The target is an HTH lysR-type domain-containing protein from Eubacteriales.

Target sequence: MENNLKVKIRIHLFTNSKCYGPGIQEVLEKVDTFGSLRSAAADMNMAYSKAWKMVKTCEESLGFKLLISSTGGKNGGGAHLTDEARMFMEAYNQYCCEVIAFSEKLLEKKFGFYKNN

Starting nanobody, numbered sequentially along its chain: QVQLAETGGGLVQPGGARTLSCAASESISRPYAMGWYRQAPGKPRELVAEIKIDGDTKYGDSLKGRFTISRDNAANTVNLQMNNLAPEDTALYYCNAKGLRFGKEREYWGQGTQVTVSS

Backbone model:
């Protein structure tokens, strides 16, 4: 590896306020993985009430629901992503991936003179 | 669970050709880069080829021209066409993917597929 310089990019989407970024994406991906907001929050070492507020604030800013609650899930109450959430999460992921891929190319172009070996 | 599945390894004669294929599971949603590395016994792992989501490619210094990487973003697969194989190409070939999961950049490695160029 000839170049040790690296770039990190964190992307936040806004309406009238910040509403969607890496944090909410992680919560939603973990709800999809674990089947509940409580389990997702626990995995993130986050209070359930904080995770719930993040989701509700994001739903309010976006104008659609992200989660559907279900009762009687395996671990006491479950949650599922809405179709709108899945669509938004996929678009966000693709957006970020394309930005990162381009940014790495641009990094090499603009900073190719850097050799910290 | 298996996140990267390599196929196409095996024994091949000098001068021969072989295509390696790697499929990324749906849990690795649309990696921004996929590629191949190889490791021969007693040597460090080295880049063979990488292809980004936009199609841009990068090859190891001595491999360009004999090897061609391609990618099917819809199928989350990457292929390595290897031509004019020689004994020095004998190695364990690893699939690699770089993506975003759980809010973070993630790097994934396959278990490797052996390519042996003999005689």
């Amino acid at each position: 590896m000839e170049n040790n310089l690296k770039v990190k990019i964190r992307i936040h989407l806004f309406t009238n306020s910040k509403c969607y970024g890496p944090g909410i994406q992680e919560v939603l991906e973990k709800v999809d993985t674990f089947g509940s907001l409580r389990s997702a929050a626990a995995d993130m070492n986050m209070a359930y009430s904080k995770a719930w507020k993040m989701v509700k604030t994001c739903e309010e800013s976006l104008g659609f629901k992200l989660l559907i609650s279900s009762t009687g899930g395996k671990n006491g109450g479950g949650a599922h992503l809405t179709d709108e959430a899945r669509m938004f999460m996929e678009a966000y992921n693709q957006y970020c991936c394309e930005v990162i891929a381009f940014s790495e190319k641009l990094l090499e172009k603009k900073f190719g003179f850097y050799k910290n070996n | 669970q298996v996140q990267l599945a390599e196929t196409g390894g095996g024994l091949v004669q000098p001068g021969g050709a072989r295509t390696l294929s790697c499929a990324a599971s749906e849990s690795i949603s649309r990696p921004y880069a996929m590629g191949w590395y190889r490791q021969a016994p007693g040597k460090p792992r080295e880049l063979v080829a990488e292809i980004k989501i936009d199609g841009d490619t990068k090859y190891g210094d001595s491999l360009k021209g004999r090897f061609t990487i391609s990618r099917d973003n819809a199928a989350n697969t990457v292929n390595l066409q290897m031509n004019n194989l020689a004994p020095e190409d004998t190695a364990l070939y690893y699939c690699n993917a770089k993506g975003l999961r759980f809010g973070k950049e993630r790097e994934y490695w396959g278990q490797g597929t052996q390519v042996t160029v003999s005689s």

Every structure and every effect on binding described here comes from computation, not from experiment.

## Trial 1: R30V

What happens when R30V puts a short hydrophobic side chain in the binder's CDR1?

The modelled interface is about as good as before, and the starting design stays the baseline. Arginine rests against target Q94, whereas valine only grazes N93, Q94 and C97. Binder S29 loses its hydrogen bond to target E90, while binder D56 gains a salt bridge to target K105, perhaps compensating.

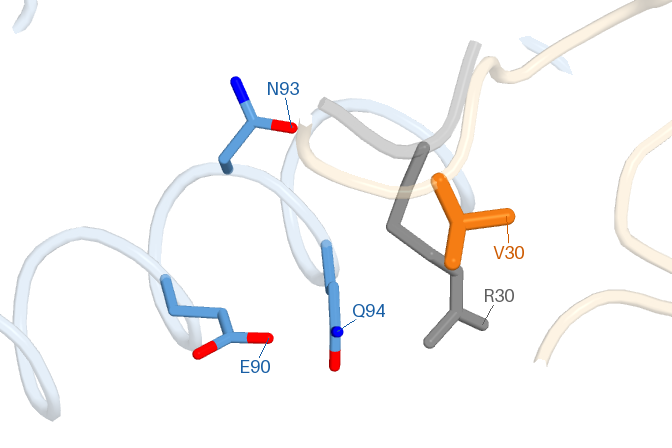
R30V near target E90, N93 and Q94, with the old side chain gray, the new one orange and target residues blue. Here and below, any dashes link polar atoms that lie close in one sampled model; the text counts only contacts that most of the models share.

## Trial 2: L100F

How does an aromatic ring in CDR3, L100F, fare?

The design is less likely to bind, by the model. Leucine lies against target C96, C97 and I100; phenylalanine trades C97 for Y92. Contacts also shift in CDR1 and CDR2, suggesting that the ring disturbs the overall fit.

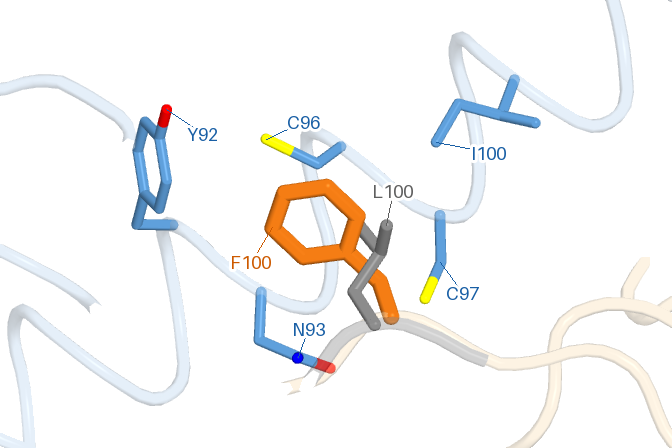
L100F beside target Y92, C96, C97 and I100.

## Trial 3: K58L, L100T, F102R

What if K58L in CDR2 is combined with L100T and F102R in CDR3?

The modelled interface deteriorates sharply. No reliable binding arrangement emerges, so the new contacts are unknown. Binder K58 only brushes target E108 in the baseline, making the loss of the well-packed L100 and F102 a plausible cause, though no replacement is isolated.

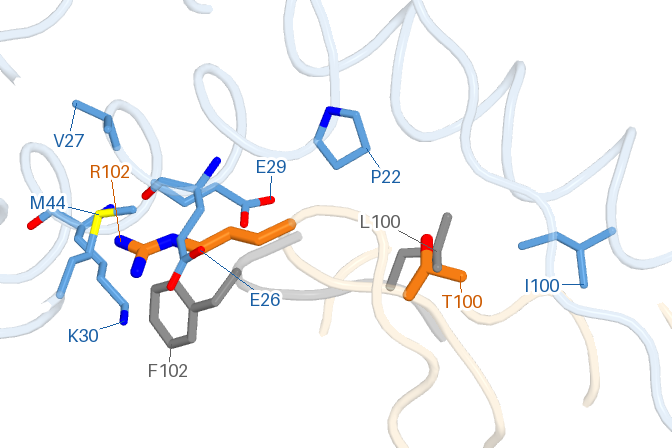
L100T and F102R laid onto the baseline pose, near target E26, E29, K30 and I100.

## Trial 4: K52S, I53F, F102Y

And K52S and I53F in CDR2, together with F102Y?

By the model, binding becomes far less likely, and the binder cannot be placed with confidence. Serine cannot reproduce K52's salt bridge to target E104. The other replacements add bulk beside target E98 and the helix bearing E26, E29 and K30. Any of them could contribute.

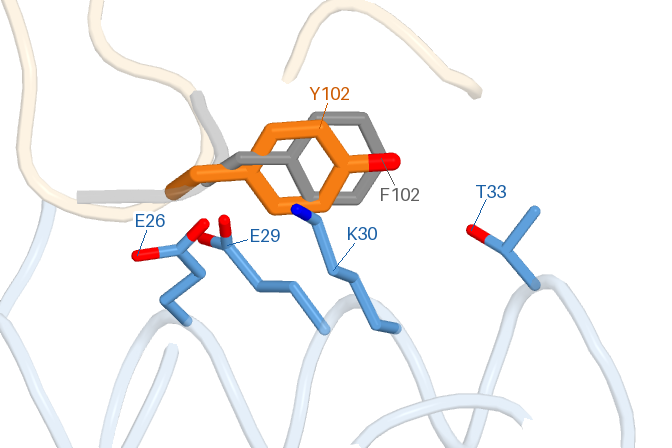
F102Y beside target E26, E29, K30 and T33.

## Trial 5: D56Y

What comes of exchanging a CDR2 acid for a ring with D56Y?

The predicted chance of binding hardly moves, so the baseline stands. Tyrosine leans on target K105 just as aspartate does, which may explain the tolerance.

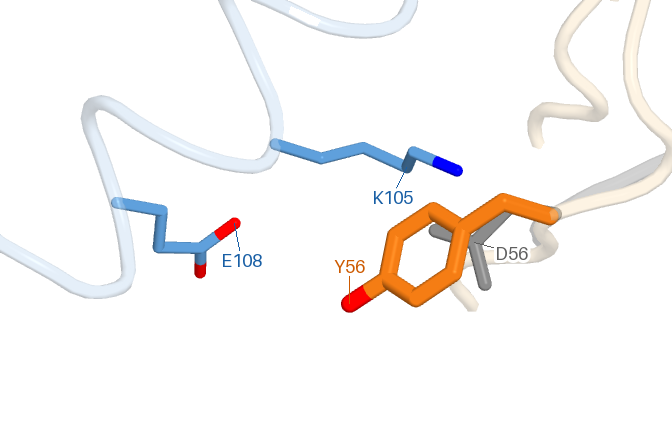
D56Y with target K105 and E108.

## Trial 6: K98R

Does the choice of positive residue in CDR3 matter, as in K98R?

Yes: the modelled interface improves, and K98R enters the baseline. Lysine has no steady partner on the target, while arginine forms a salt bridge with E104. Binder D56 also pairs with target K105. These gains apparently outweigh lost CDR1 contacts with target E90 and Q94, and the approach of binder E50 to the like-charged E104.

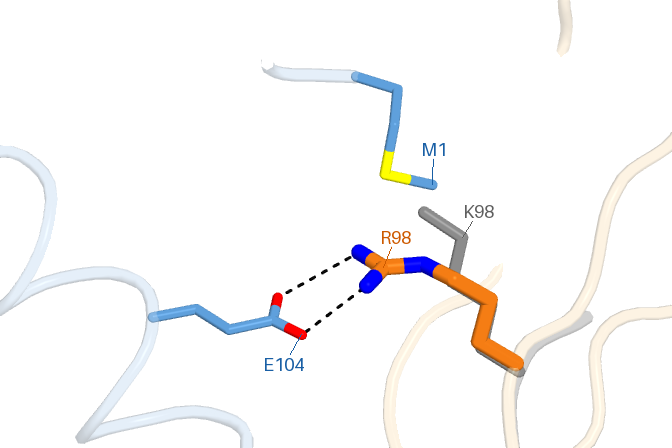
K98R with target M1 and E104.

## Trial 7: D56P

How does CDR2 respond to a proline, D56P?

The modelled interface deteriorates. Proline still touches target K105 but cannot keep the salt bridge, and binder K52 loses its contact with that lysine. The baseline for D56Y had no such bridge to lose, which may explain the difference; proline's rigid backbone could also matter.

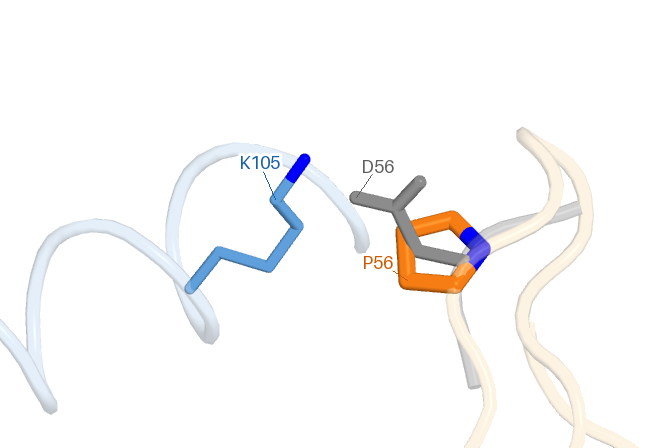
D56P next to target K105.

## Trial 8: L100A

What does trimming the CDR3 leucine with L100A do?

It makes the design far less likely to bind, by the model. No dependable pose remains. Alanine is probably too small to cover the hydrophobic patch of target C96, C97 and I100.

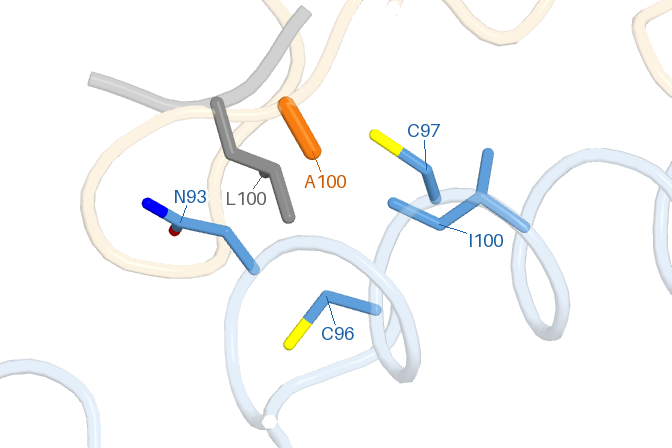
L100A facing target N93, C96, C97 and I100.

## Trial 9: S29R, I53T, G103L

What follows from one replacement in each CDR: S29R, I53T and G103L?

The modelled interface deteriorates greatly, leaving the binder's position uncertain. Threonine offers less hydrophobic surface to target E98, and leucine may crowd the spot where G103 skims target P22, E26 and E29. Neither effect can be separated from that of S29R.

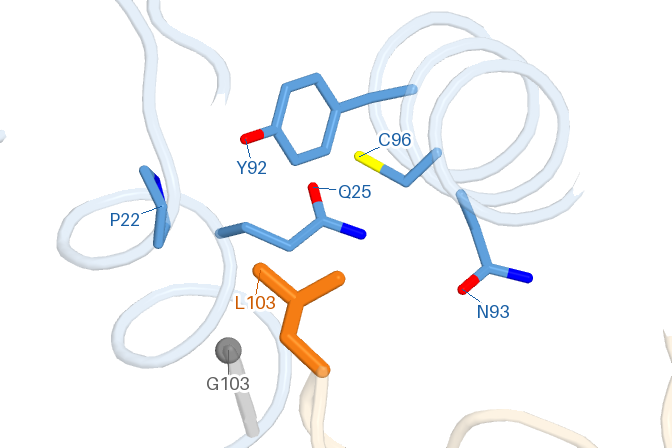
G103L among target P22, Q25, Y92, N93 and C96.

## Trial 10: S29R, K52L, L100Q

How does S29R do alongside K52L and L100Q?

Binding is less likely, by the model. Binder R29 gains a salt bridge to target D32 but sits near the like-charged target R86. Binder L52 gives up the bridge to target E104, and Q100 retains only I100 of the target's hydrophobic patch. Together the losses seem to exceed the gain.

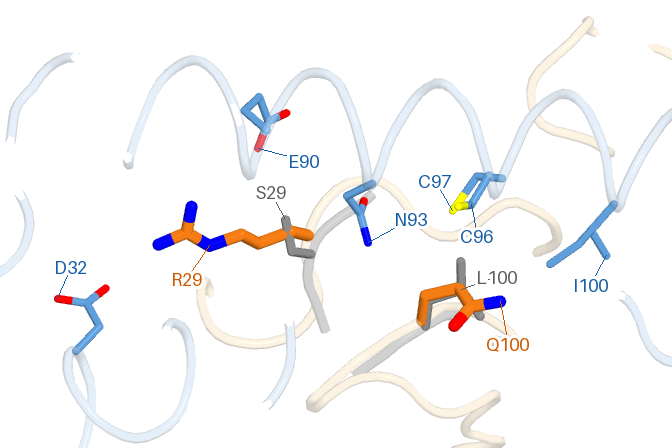
L100Q and S29R with target D32, C96, C97 and I100.

## Trial 11: Y32K, D54S, G103V

What about Y32K in CDR1, D54S in CDR2 and G103V in CDR3?

The model makes binding much less likely and finds no convincing pose. The combination removes a ring lying on target C97 and I100, removes an acid paired with target K105, and adds a branched side chain near target P22. Their individual shares are unknown.

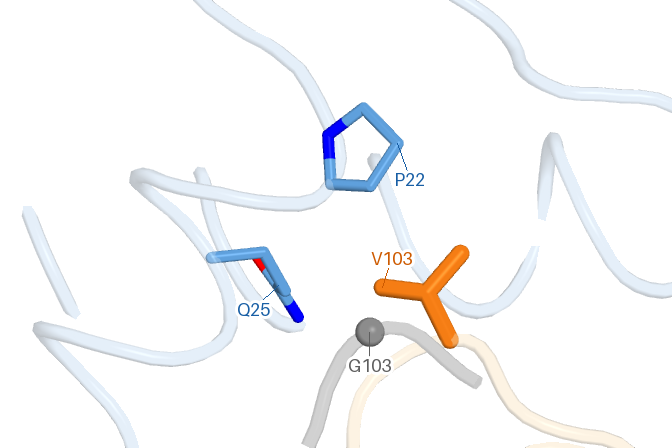
G103V beside target P22 and Q25.

## Trial 12: D54W

What is the effect of a tryptophan in CDR2, D54W?

A large deterioration of the modelled interface follows. The aspartate's salt bridge to target K105 is no longer possible, but without a trustworthy pose, lost charge cannot be told apart from added bulk.

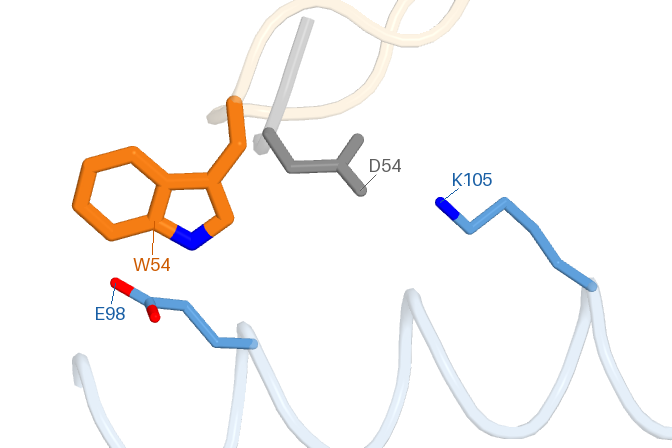
D54W laid onto the baseline pose, near target E98 and K105.

## Trial 13: Y32T

What changes when Y32T removes the CDR1 ring?

The modelled interface holds roughly level, and the baseline keeps tyrosine. Contact moves from target C97 and I100 to I100 and A101, so a smaller uncharged side chain appears to serve about as well.

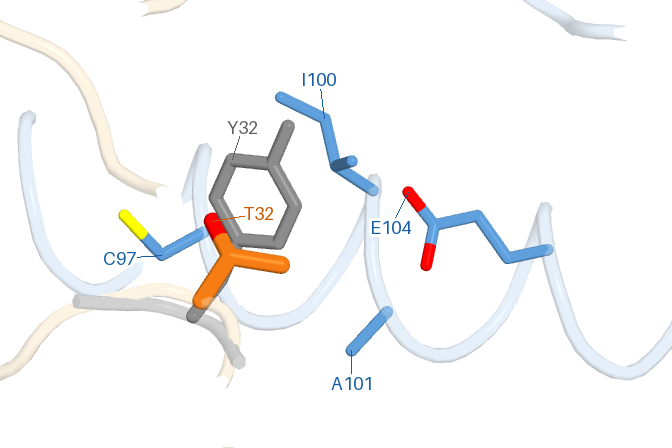
Y32T with target C97, I100, A101 and E104.

## Trial 14: E105Q

What if E105Q turns a CDR3 acid into an amide?

The design is more likely to bind, by the model, and becomes the baseline. Glutamine keeps the contact with target I100, adds one with K8, and hydrogen bonds to the target backbone at V7 and I9. The likely reason is that an amide can both donate and accept hydrogen bonds, whereas a carboxylate only accepts them.

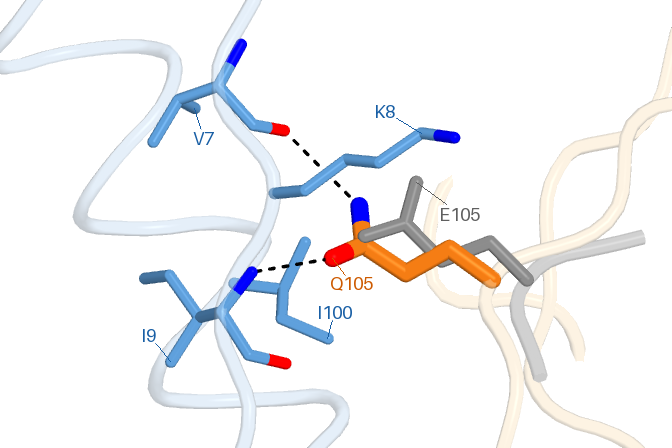
E105Q with target V7, K8, I9 and I100.

## Trial 15: R98K

How does returning to lysine, R98K, play out in this setting?

The modelled interface deteriorates, so arginine stays. Both residues now form a salt bridge with target E104, so the contacts alone do not explain the result. Arginine's broader charged group may pair with better geometry.

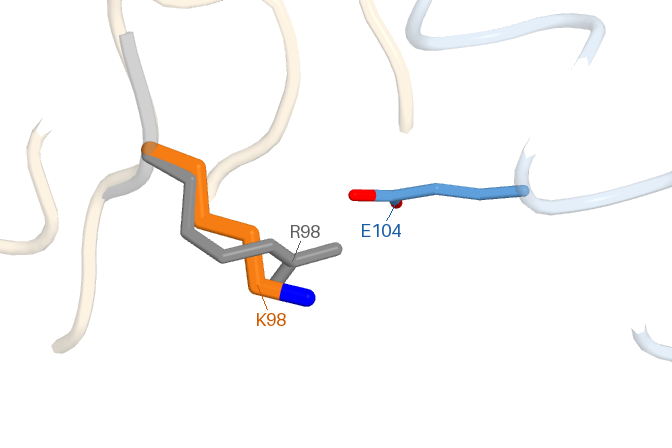
R98K opposite target E104.

## Trial 16: S29G, F102W, G103A

What results from S29G in CDR1 with F102W and G103A in CDR3?

The modelled interface improves, and all three join the baseline. Tryptophan keeps phenylalanine's contacts with target E26, E29 and K30 and extends to T33. Alanine settles against target P22 and Q25, where glycine made only glancing contact with the helix. Binder G29 gives up a faint touch on target N93. Fuller packing is a plausible cause, but the credit belongs to the combination.

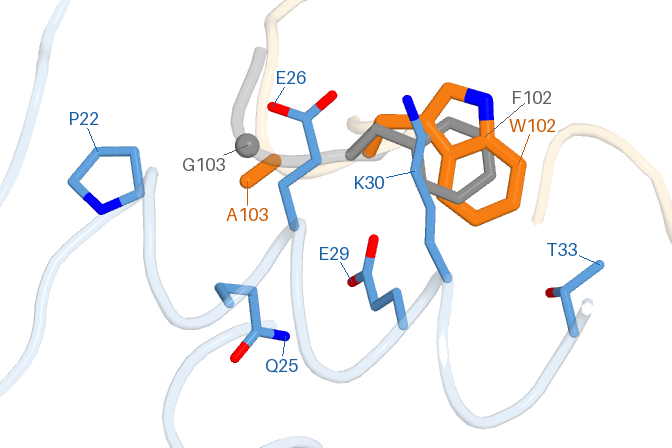
F102W and G103A along target P22, Q25, E26, E29, K30 and T33.

## What does this target want from a binder?

The best design carries S29G, K98R, F102W, G103A and E105Q. Its interface is confidently predicted, and by the model it is far more likely to bind than the starting nanobody.

Final sequence: QVQLAETGGGLVQPGGARTLSCAASESIGRPYAMGWYRQAPGKPRELVAEIKIDGDTKYGDSLKGRFTISRDNAANTVNLQMNNLAPEDTALYYCNARGLRWAKQREYWGQGTQVTVSS

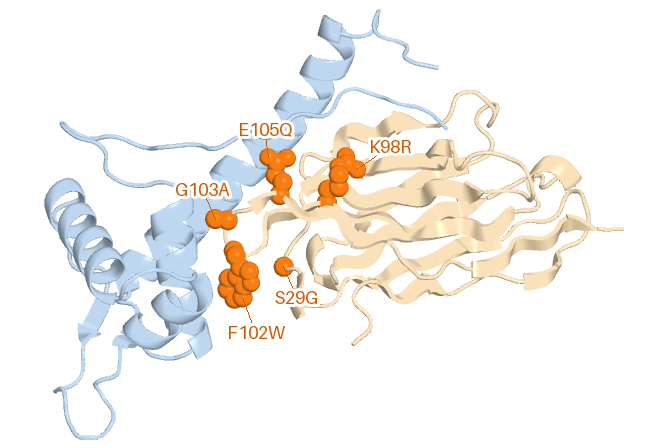
The final complex, with the target pale blue, the binder pale orange and side chains that differ from the start as orange spheres.

The predictions favor a medium-sized hydrophobic side chain at binder position 100, over target C96, C97 and I100: leucine does better than phenylalanine and far better than alanine. They also favor complementary charges nearby, with binder R98 and K52 facing target E104, D54 and D56 facing K105, and K58 facing E108. The evidence is most direct for arginine at position 98.

Elsewhere in CDR3, they favor a neutral amide at position 105 to meet the target backbone at V7 and I9. A large aromatic at 102 and a small alanine at 103, tested together with S29G, appear to suit the target helix from P22 to T33.

Binder positions 30 and 32 tolerate valine and threonine, respectively. The predictions argue against shrinking or enlarging L100, tryptophan at 54 and proline at 56. Branched residues at 103 and loss of the charge at 52 also warrant caution, although they appear only in combinations.